Nanobody mutations against a ChsH2 OB-fold protein

The target is a ChsH2 C-terminal OB-fold domain-containing protein from Bryobacterales.

Target sequence: MRSGVVYTETVVHLAPPAFAADAPYQVAIVTLEDGSRLTARIGGERVVIGDRVIETEPAADPPQFHKTL

Starting nanobody, numbered sequentially along the chain: QVQLVESGGGSVQAGGSLRLSCAASGYISSVIRFGWFRQAPGKEREGVAALNVQGGRTYYADSVKGRFTVSLDNAKNTVYLQMNSLKPEDTALYYCAAATLFSAEAFRAEKYSYWGQGTQVTVSA

The two are predicted to dock like this:
């Protein structure tokens, strides 16, 4: 389970078929604890740059993260 | 953990209205979509209405379009199902459900991780 900080974010309005039920949704670049970056879909409430996020279980491909409490 | 508690079920004559409520609590920050499902005796559970948290997009089964409305009160973390022009075939146990993972379709029950206990709706002719 990975955690990190939102580096950038945007809203996807036109989603691939596999994610069609949940558009529009946020996608973010997340800086992980080890300093590396990945692109993730954001579930739950919206995030802003600097928010802390954690990977949603079970792990997905592409990854899904959500705002921590 | 997300807890869901439905209320508002009851008996009504055909043509009547009911409003179901679903109070959500717990780790709701991970929820991306709320759904209403129903199951009548001897039938498979079916999706009725759903609402995405990010942007409020709604989905309805064809059999309820124009009669049912799903909504979310963010301040109360409560999802509603307004049911108008009720028919005897709407008689069922209605469940509130919450999804945390993205899906191709809004009514895939296996994508909903959290479920309420259900509330009975009975519509007499």
């Amino acid at each position: 389970m990975r955690s990190g900080v939102v580096y950038t974010e945007t809203v996807v309005h036109l989603a691939p078929p596999a994610f069609a039920a949940d558009a529009p949704y946020q996608v973010a670049i997340v800086t992980l604890e080890d300093g590396s970056r990945l692109t993730a879909r954001i579930g739950g409430e919206r995030v802003v740059i600097g928010d802390r996020v954690i990977e949603t279980e079970p792990a997905a491909d592409p990854p899904q993260f959500h705002k921590t409490l | 953990q997300v807890q869901l508690v439905e209320s508002g079920g009851g008996s009504v004559q055909a043509g009547g209205s009911l409003r179901l409520s679903c109070a959500a609590s717990g780790y709701i920050s991970s929820v991306i979509r709320f759904g209403w499902f129903r199951q009548a005796p001897g039938k498979e559970r079916e999706g009725v209405a759903a609402l995405n948290v990010q942007g409020g997009r709604t989905y309805y089964a064809d059999s309820v379009k124009g009669r049912f409305t799903v909504s979310l009160d963010n301040a109360k973390n409560t999802v509603y199902l307004q049911m108008n022009s009720l028919k005897p075939e709407d008689t069922a146990l209605y469940y509130c459900a919450a999804a945390t993972l993205f899906s191709a379709e809004a009514f895939r029950a296996e994508k909903y991780s959290y479920w309420g206990q259900g509330t009975q709706v009975t519509v007499s002719a």

Every structure here is predicted, and every binding outcome is computed from those structures rather than measured.

1. Problem: Is the predicted effect of F102I on affinity positive, negative or null? Solution: Strongly negative, so the starting design remains the running best. In the binder's CDR3 loop, F102 nestles among target residues F19, D22, Y25, R41, I42 and Q64. With isoleucine, the model cannot place the binder with confidence. Both side chains are hydrophobic, which suggests that this site needs the broad, flat ring as well as its greasiness.

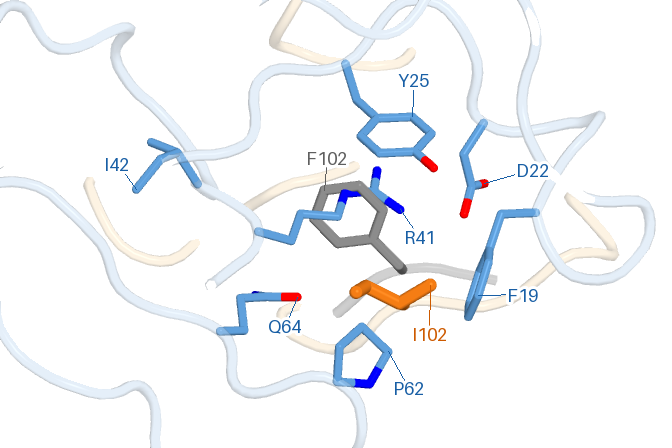
F102I near target F19, D22, Y25, R41 and Q64, with the old side chain gray, the new one orange and target residues blue. Only one of the repeated predictions is pictured each time, with dashes for its possible hydrogen bonds; a bond that most other predictions lack is treated as absent in the text.

2. Problem: Is the S29Y variant a predicted gain or loss for binding? Solution: Seemingly a gain, and it becomes the running best. S29, in CDR1, only grazes the target around G43 to E45 and H66, K67 and L69. Tyrosine settles against target L69, while binder I32 loses its contact with target D22. The larger ring probably helps by covering a hydrophobic side chain that serine can hardly reach.

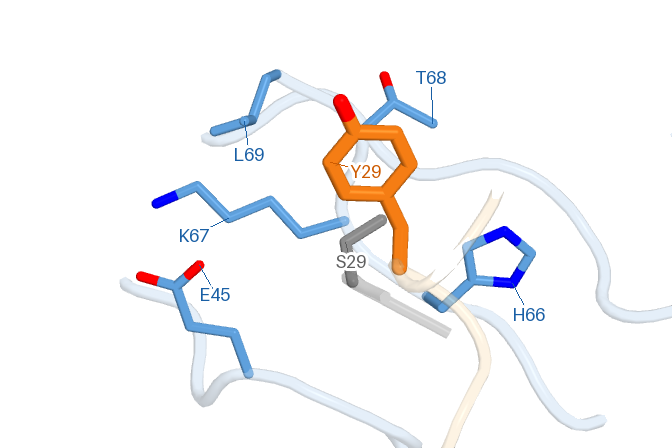
S29Y beside target H66, K67, T68 and L69.

3. Problem: How does N52P compare with the running best in predicted affinity? Solution: It falls far short and is dropped. N52, in CDR2, forms a hydrogen bond to the backbone of target A21, whereas the proline variant has no reliable modelled arrangement on the target. Proline cannot donate a hydrogen bond and also restricts the backbone, so either the missing bond or a distorted loop could be responsible.

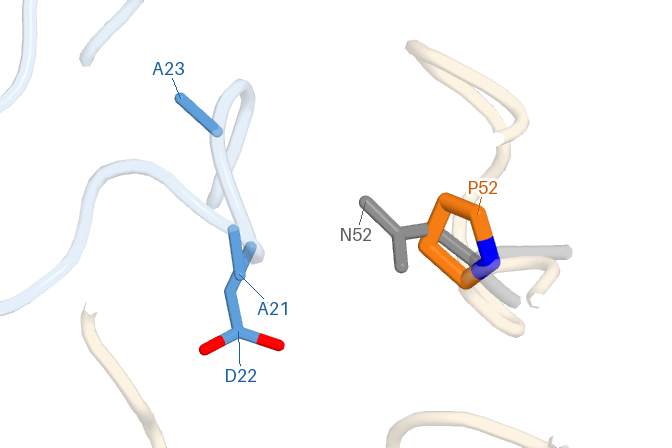
N52P beside target A21, D22 and A23.

4. Problem: What is the computed binding outcome of A104L? Solution: A large reduction, so alanine stays. This CDR3 residue rests against target A18, and the two share a backbone-to-backbone hydrogen bond. Leucine keeps both interactions, so the contacts do not explain the loss. One possibility is that a bulky side chain is hard to accommodate where the two backbones run so close.

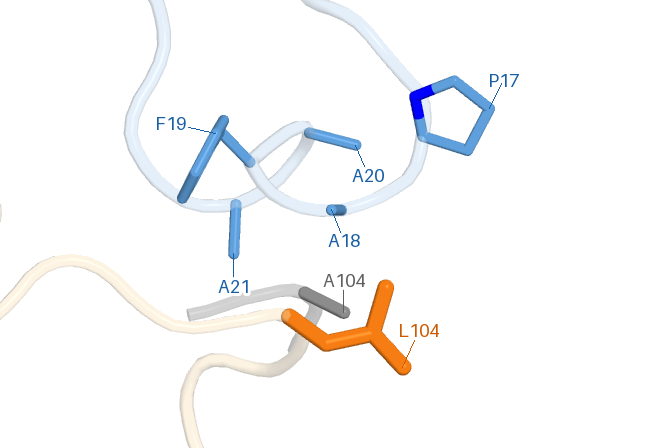
A104L beside target P17, A18, F19, A20 and A21.

5. Problem: Do the predictions favor adopting or avoiding I32V? Solution: Avoiding it, as predicted binding drops. I32, in CDR1, lies against target G43, and so does valine. Elsewhere, binder L101 shifts from target P58 to E57. Glycine has no side chain to meet its partner halfway, so valine, one carbon smaller than isoleucine, may fill the space less snugly.

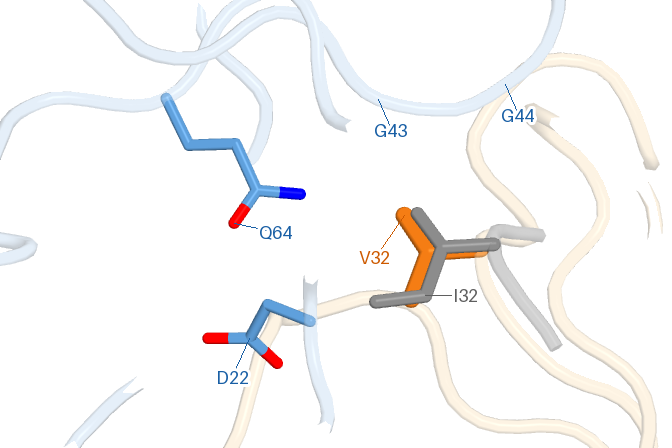
I32V near target D22, G43, G44 and Q64.

6. Problem: Does T100R have a positive, negative or null effect on predicted affinity? Solution: Positive, making this the running best. T100, in CDR3, holds target Q64 through its own backbone. Arginine keeps that hydrogen bond, adds another to the backbone of target T56 and forms a salt bridge with target E57. Binder L101 also moves from target P58 to E57. A long, positively charged side chain appears well suited to this acidic loop.

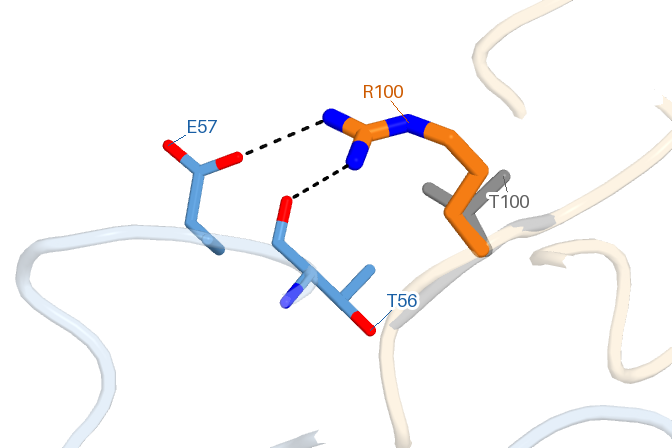
T100R beside target T56 and E57.

7. Problem: For modelled binding, is L101V a gain or a loss? Solution: Apparently a gain, and it joins S29Y and T100R in the running best. In CDR3, L101 leans on target E57, while valine only brushes target D22, P58 and Q64. Binder R100 trades its T56 bond and E57 salt bridge for a hydrogen bond to the target's E57 backbone. Lighter contact is no obvious advantage, but the smaller residue may let the loop settle more comfortably.

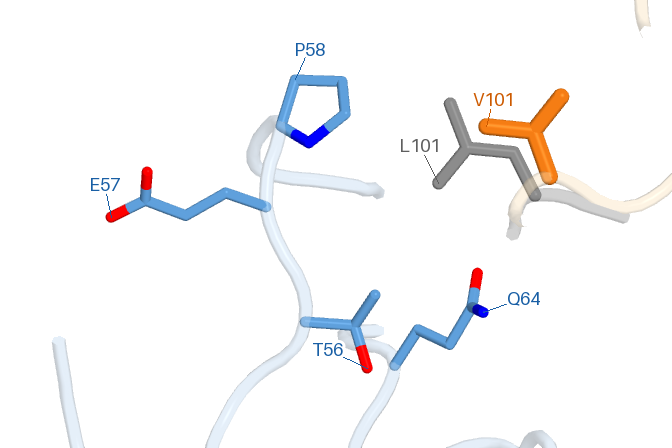
L101V near target T56, E57, P58 and Q64.

8. Problem: How does the R33W variant measure up to the running best in computed affinity? Solution: It falls well below and is set aside. R33, in CDR1, forms a salt bridge with target D22. Tryptophan hydrogen bonds to D22 and presses against it and target A21, but carries no charge. Binder N52 and S103 lose their bonds to the backbone of target A21 and A20, respectively. The ring probably both sacrifices the charge pairing and disturbs its neighbors.

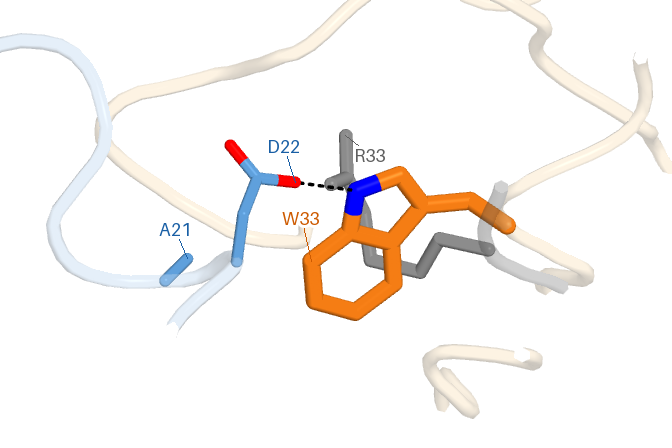
R33W beside target A21 and D22.

9. Problem: What does R57M do to predicted binding? Solution: It reduces it, so arginine is retained. R57, in CDR2, hydrogen bonds to the backbone of target A20 and A23. Methionine is also long and flexible, but it has no side-chain donors and merely skims A23. Binder R100 regains its salt bridge with target E57, which apparently cannot make up for the missing bonds.

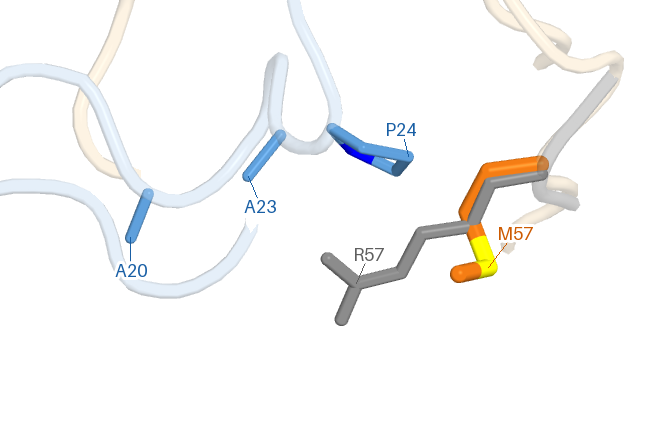
R57M near target A20, A23 and P24.

10. Problem: Should Y29S be taken up or passed over? Solution: Passed over, since predicted binding weakens. This mutation restores the starting residue in CDR1. Y29 by now covers both T68 and L69 of the target, and serine replaces that packing with a hydrogen bond to the backbone of target K67. The result agrees with variant 2 and suggests that the ring's coverage is worth more here than the polar contact.

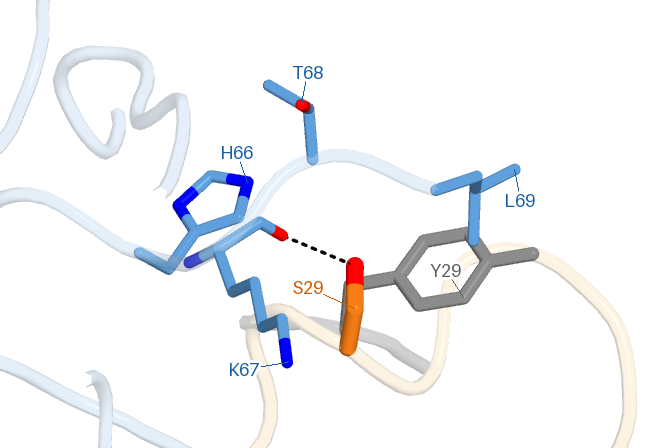
Y29S beside target H66, K67, T68 and L69.

11. Problem: Is the modelled effect of V101W on affinity positive, negative or null? Solution: Sharply negative, and valine stays. V101 makes only glancing contact with target D22, P58 and Q64, and tryptophan in its place leaves the docking uncertain. Valine beats both leucine and tryptophan, which suggests limited room between R100 and F102 in the binder. A light contact need not signal a cavity waiting to be filled.

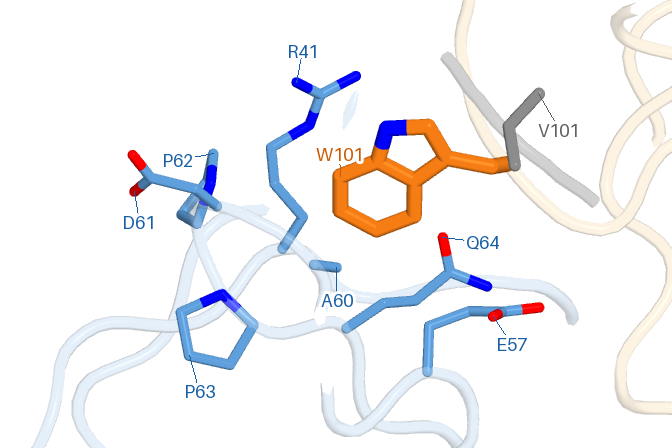
V101W near target R41, E57, P62 and Q64.

12. Problem: Would I32L count as a gain or a loss in predicted binding? Solution: Seemingly a heavy loss, so it is discarded. Leucine touches target G43 just as isoleucine does, but the surroundings rearrange. Binder Y29 loses target T68 and binder Q54 loses target Y25, while binder R33 gains contact with target A21. Leucine and isoleucine are the same size and branch at different points, so shape probably matters here.

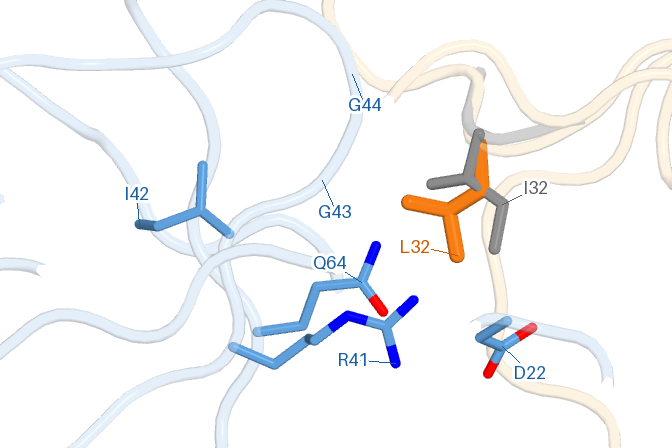
I32L near target D22, R41, G43 and G44.

13. Problem: Where does Y27T stand against the running best in predicted affinity? Solution: Far behind, and it is not carried forward. Y27, in CDR1, both lies against target H66 and hydrogen bonds to it. Threonine makes no lasting contact with the target, and binder R100 returns to its earlier hold on target T56 and E57. Threonine has a hydroxyl too, but presumably lacks the reach to deliver it to the histidine.

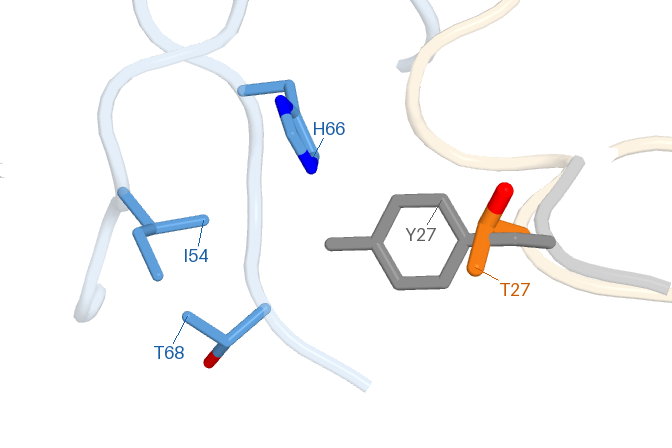
Y27T near target I54, H66 and T68.

14. Problem: What is the predicted binding outcome of Y29I? Solution: A reduction, leaving tyrosine in place. Isoleucine gives up the packing on target T68 and L69 and instead bonds to target H66 through its own backbone. Binder Y27 and S30 both lose hold of H66, although R100 and V101 gain contacts with target E57. Since serine also trails tyrosine, the broad ring seems to matter more than hydrophobicity alone.

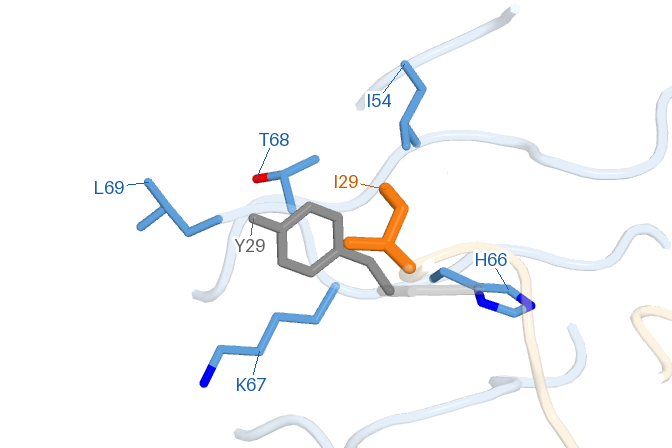
Y29I beside target H66, K67, T68 and L69.

15. Problem: Is F102Y a mutation to keep or to avoid? Solution: To avoid, as predicted binding drops steeply. Tyrosine preserves the ring's contacts with target F19, D22, Y25, R41 and Q64, and adds a hydrogen bond to the backbone of target I42. Elsewhere, binder Y29 loses target T68. These changes hardly explain so large a fall. The hydroxyl may be costly to bury, or may nudge the ring out of its preferred seat.

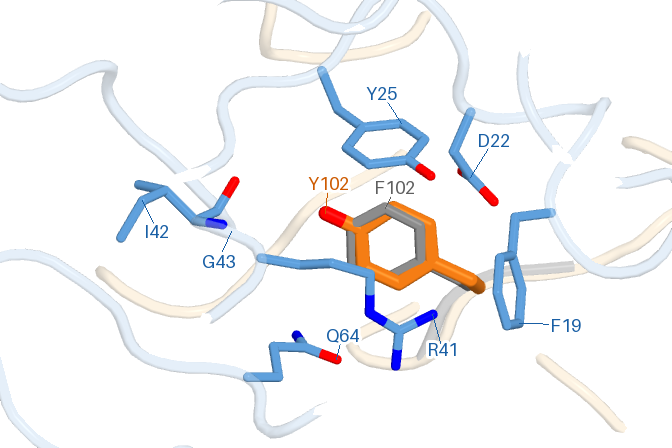
F102Y among target F19, D22, Y25, R41, I42 and Q64.

16. Problem: Is A104S positive, negative or null for computed affinity? Solution: Essentially null, so the running best keeps alanine. Serine maintains both the packing and the backbone hydrogen bond with target A18, and its hydroxyl finds no new partner. Taken with the leucine result, this suggests that the position needs a small side chain and tolerates some polarity.

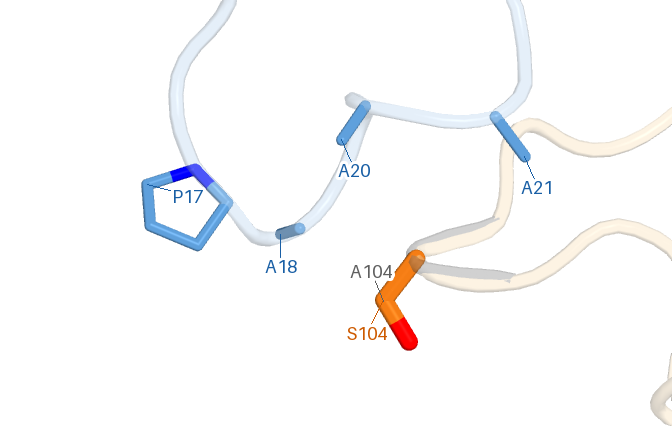
A104S beside target P17, A18, A20 and A21.

17. Problem: Does I32K come out as a predicted gain or loss? Solution: A large loss, it seems, and isoleucine stays. The contact with target G43 gives way to a complex that the model cannot settle with confidence. Lysine brings extra length and a charge to a spot where even valine and leucine do worse, consistent with a close, shape-sensitive fit.

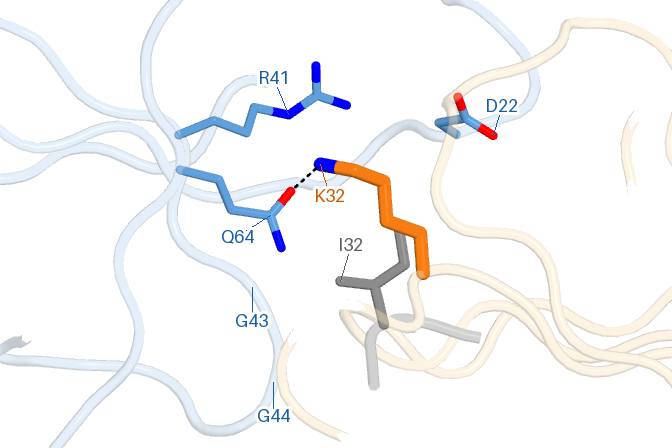
I32K near target D22, R41, G43 and G44.

18. Problem: How does the predicted affinity of Y27M compare with that of the running best? Solution: It is much lower, so tyrosine is kept. Methionine loses both the packing and the hydrogen bond with target H66 and finds no stable alternative. Binder Y29 also slips off target T68. Neither a small hydroxyl residue nor a long hydrophobic one substitutes, so H66 probably favors a ring and a polar tip together.

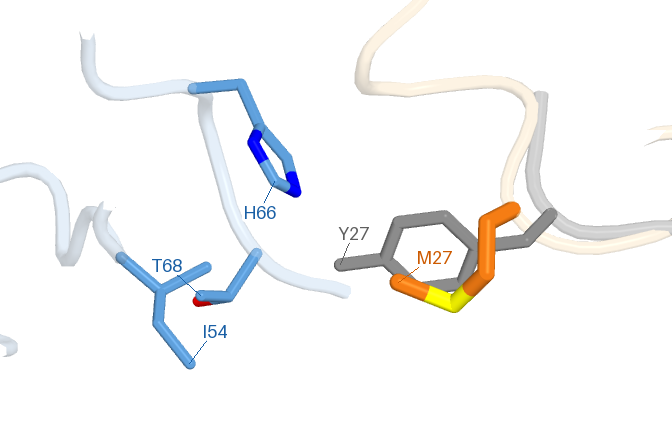
Y27M near target I54, H66 and T68.

19. Problem: What outcome does the model give for Y59Q? Solution: An improvement in predicted binding, and it becomes the running best. Y59, in CDR2, rests on target A21 and hydrogen bonds to its backbone. Glutamine keeps the bond without the packing, and binder R57 and A104 each gain a hydrogen bond to the A21 backbone. The slimmer side chain may let these neighbors draw closer.

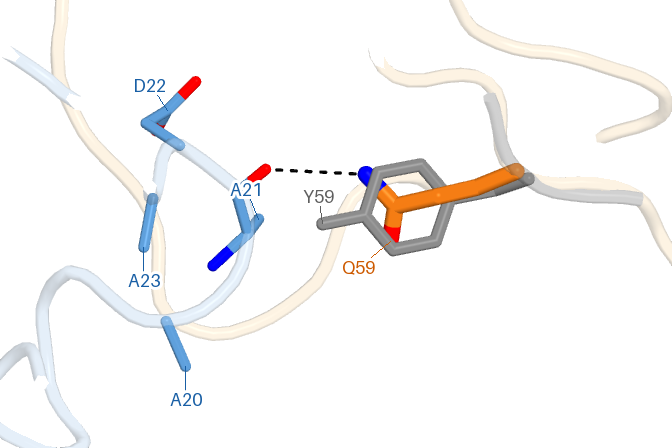
Y59Q beside target A20, A21, D22 and A23.

The best design overall carries S29Y, Y59Q, T100R and L101V. Its interface is modelled with confidence, and it is predicted to bind far better than the starting nanobody.

Final sequence: QVQLVESGGGSVQAGGSLRLSCAASGYIYSVIRFGWFRQAPGKEREGVAALNVQGGRTQYADSVKGRFTVSLDNAKNTVYLQMNSLKPEDTALYYCAAARVFSAEAFRAEKYSYWGQGTQVTVSA

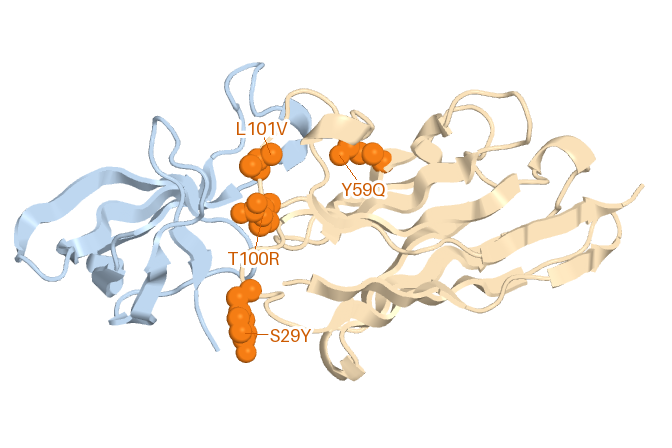
The final complex, with the target pale blue, the binder pale orange and the side chains that differ from the start as orange spheres.

So what does this target want? The predictions favor phenylalanine at binder position 102, seated among target F19, D22, Y25, R41 and Q64, and arginine at 33 to pair with target D22. They favor hydrogen bonds to the target backbone from A18 to A23, supplied by the side chains of binder N52, R57 and Q59 and the backbone of S103 and A104. Binder Q54 also bonds to the backbone of target Q26, I42 and G44, though no variant tests it.

Near the target's C-terminus, the predictions favor tyrosines at binder 27 and 29, the first for target H66 and the second for T68 and L69. Isoleucine at 32 suits target G43. Arginine at 100 suits the loop around target E57, although its salt bridge appears dispensable and returns in several poorer variants.

The predictions discourage bulk at binder 101 and 104, proline at 52, and uncharged replacements for R33 or R57. They also caution against near matches at 32 and 102, where moving a branch or adding a hydroxyl is costly even though the residue's own contacts survive.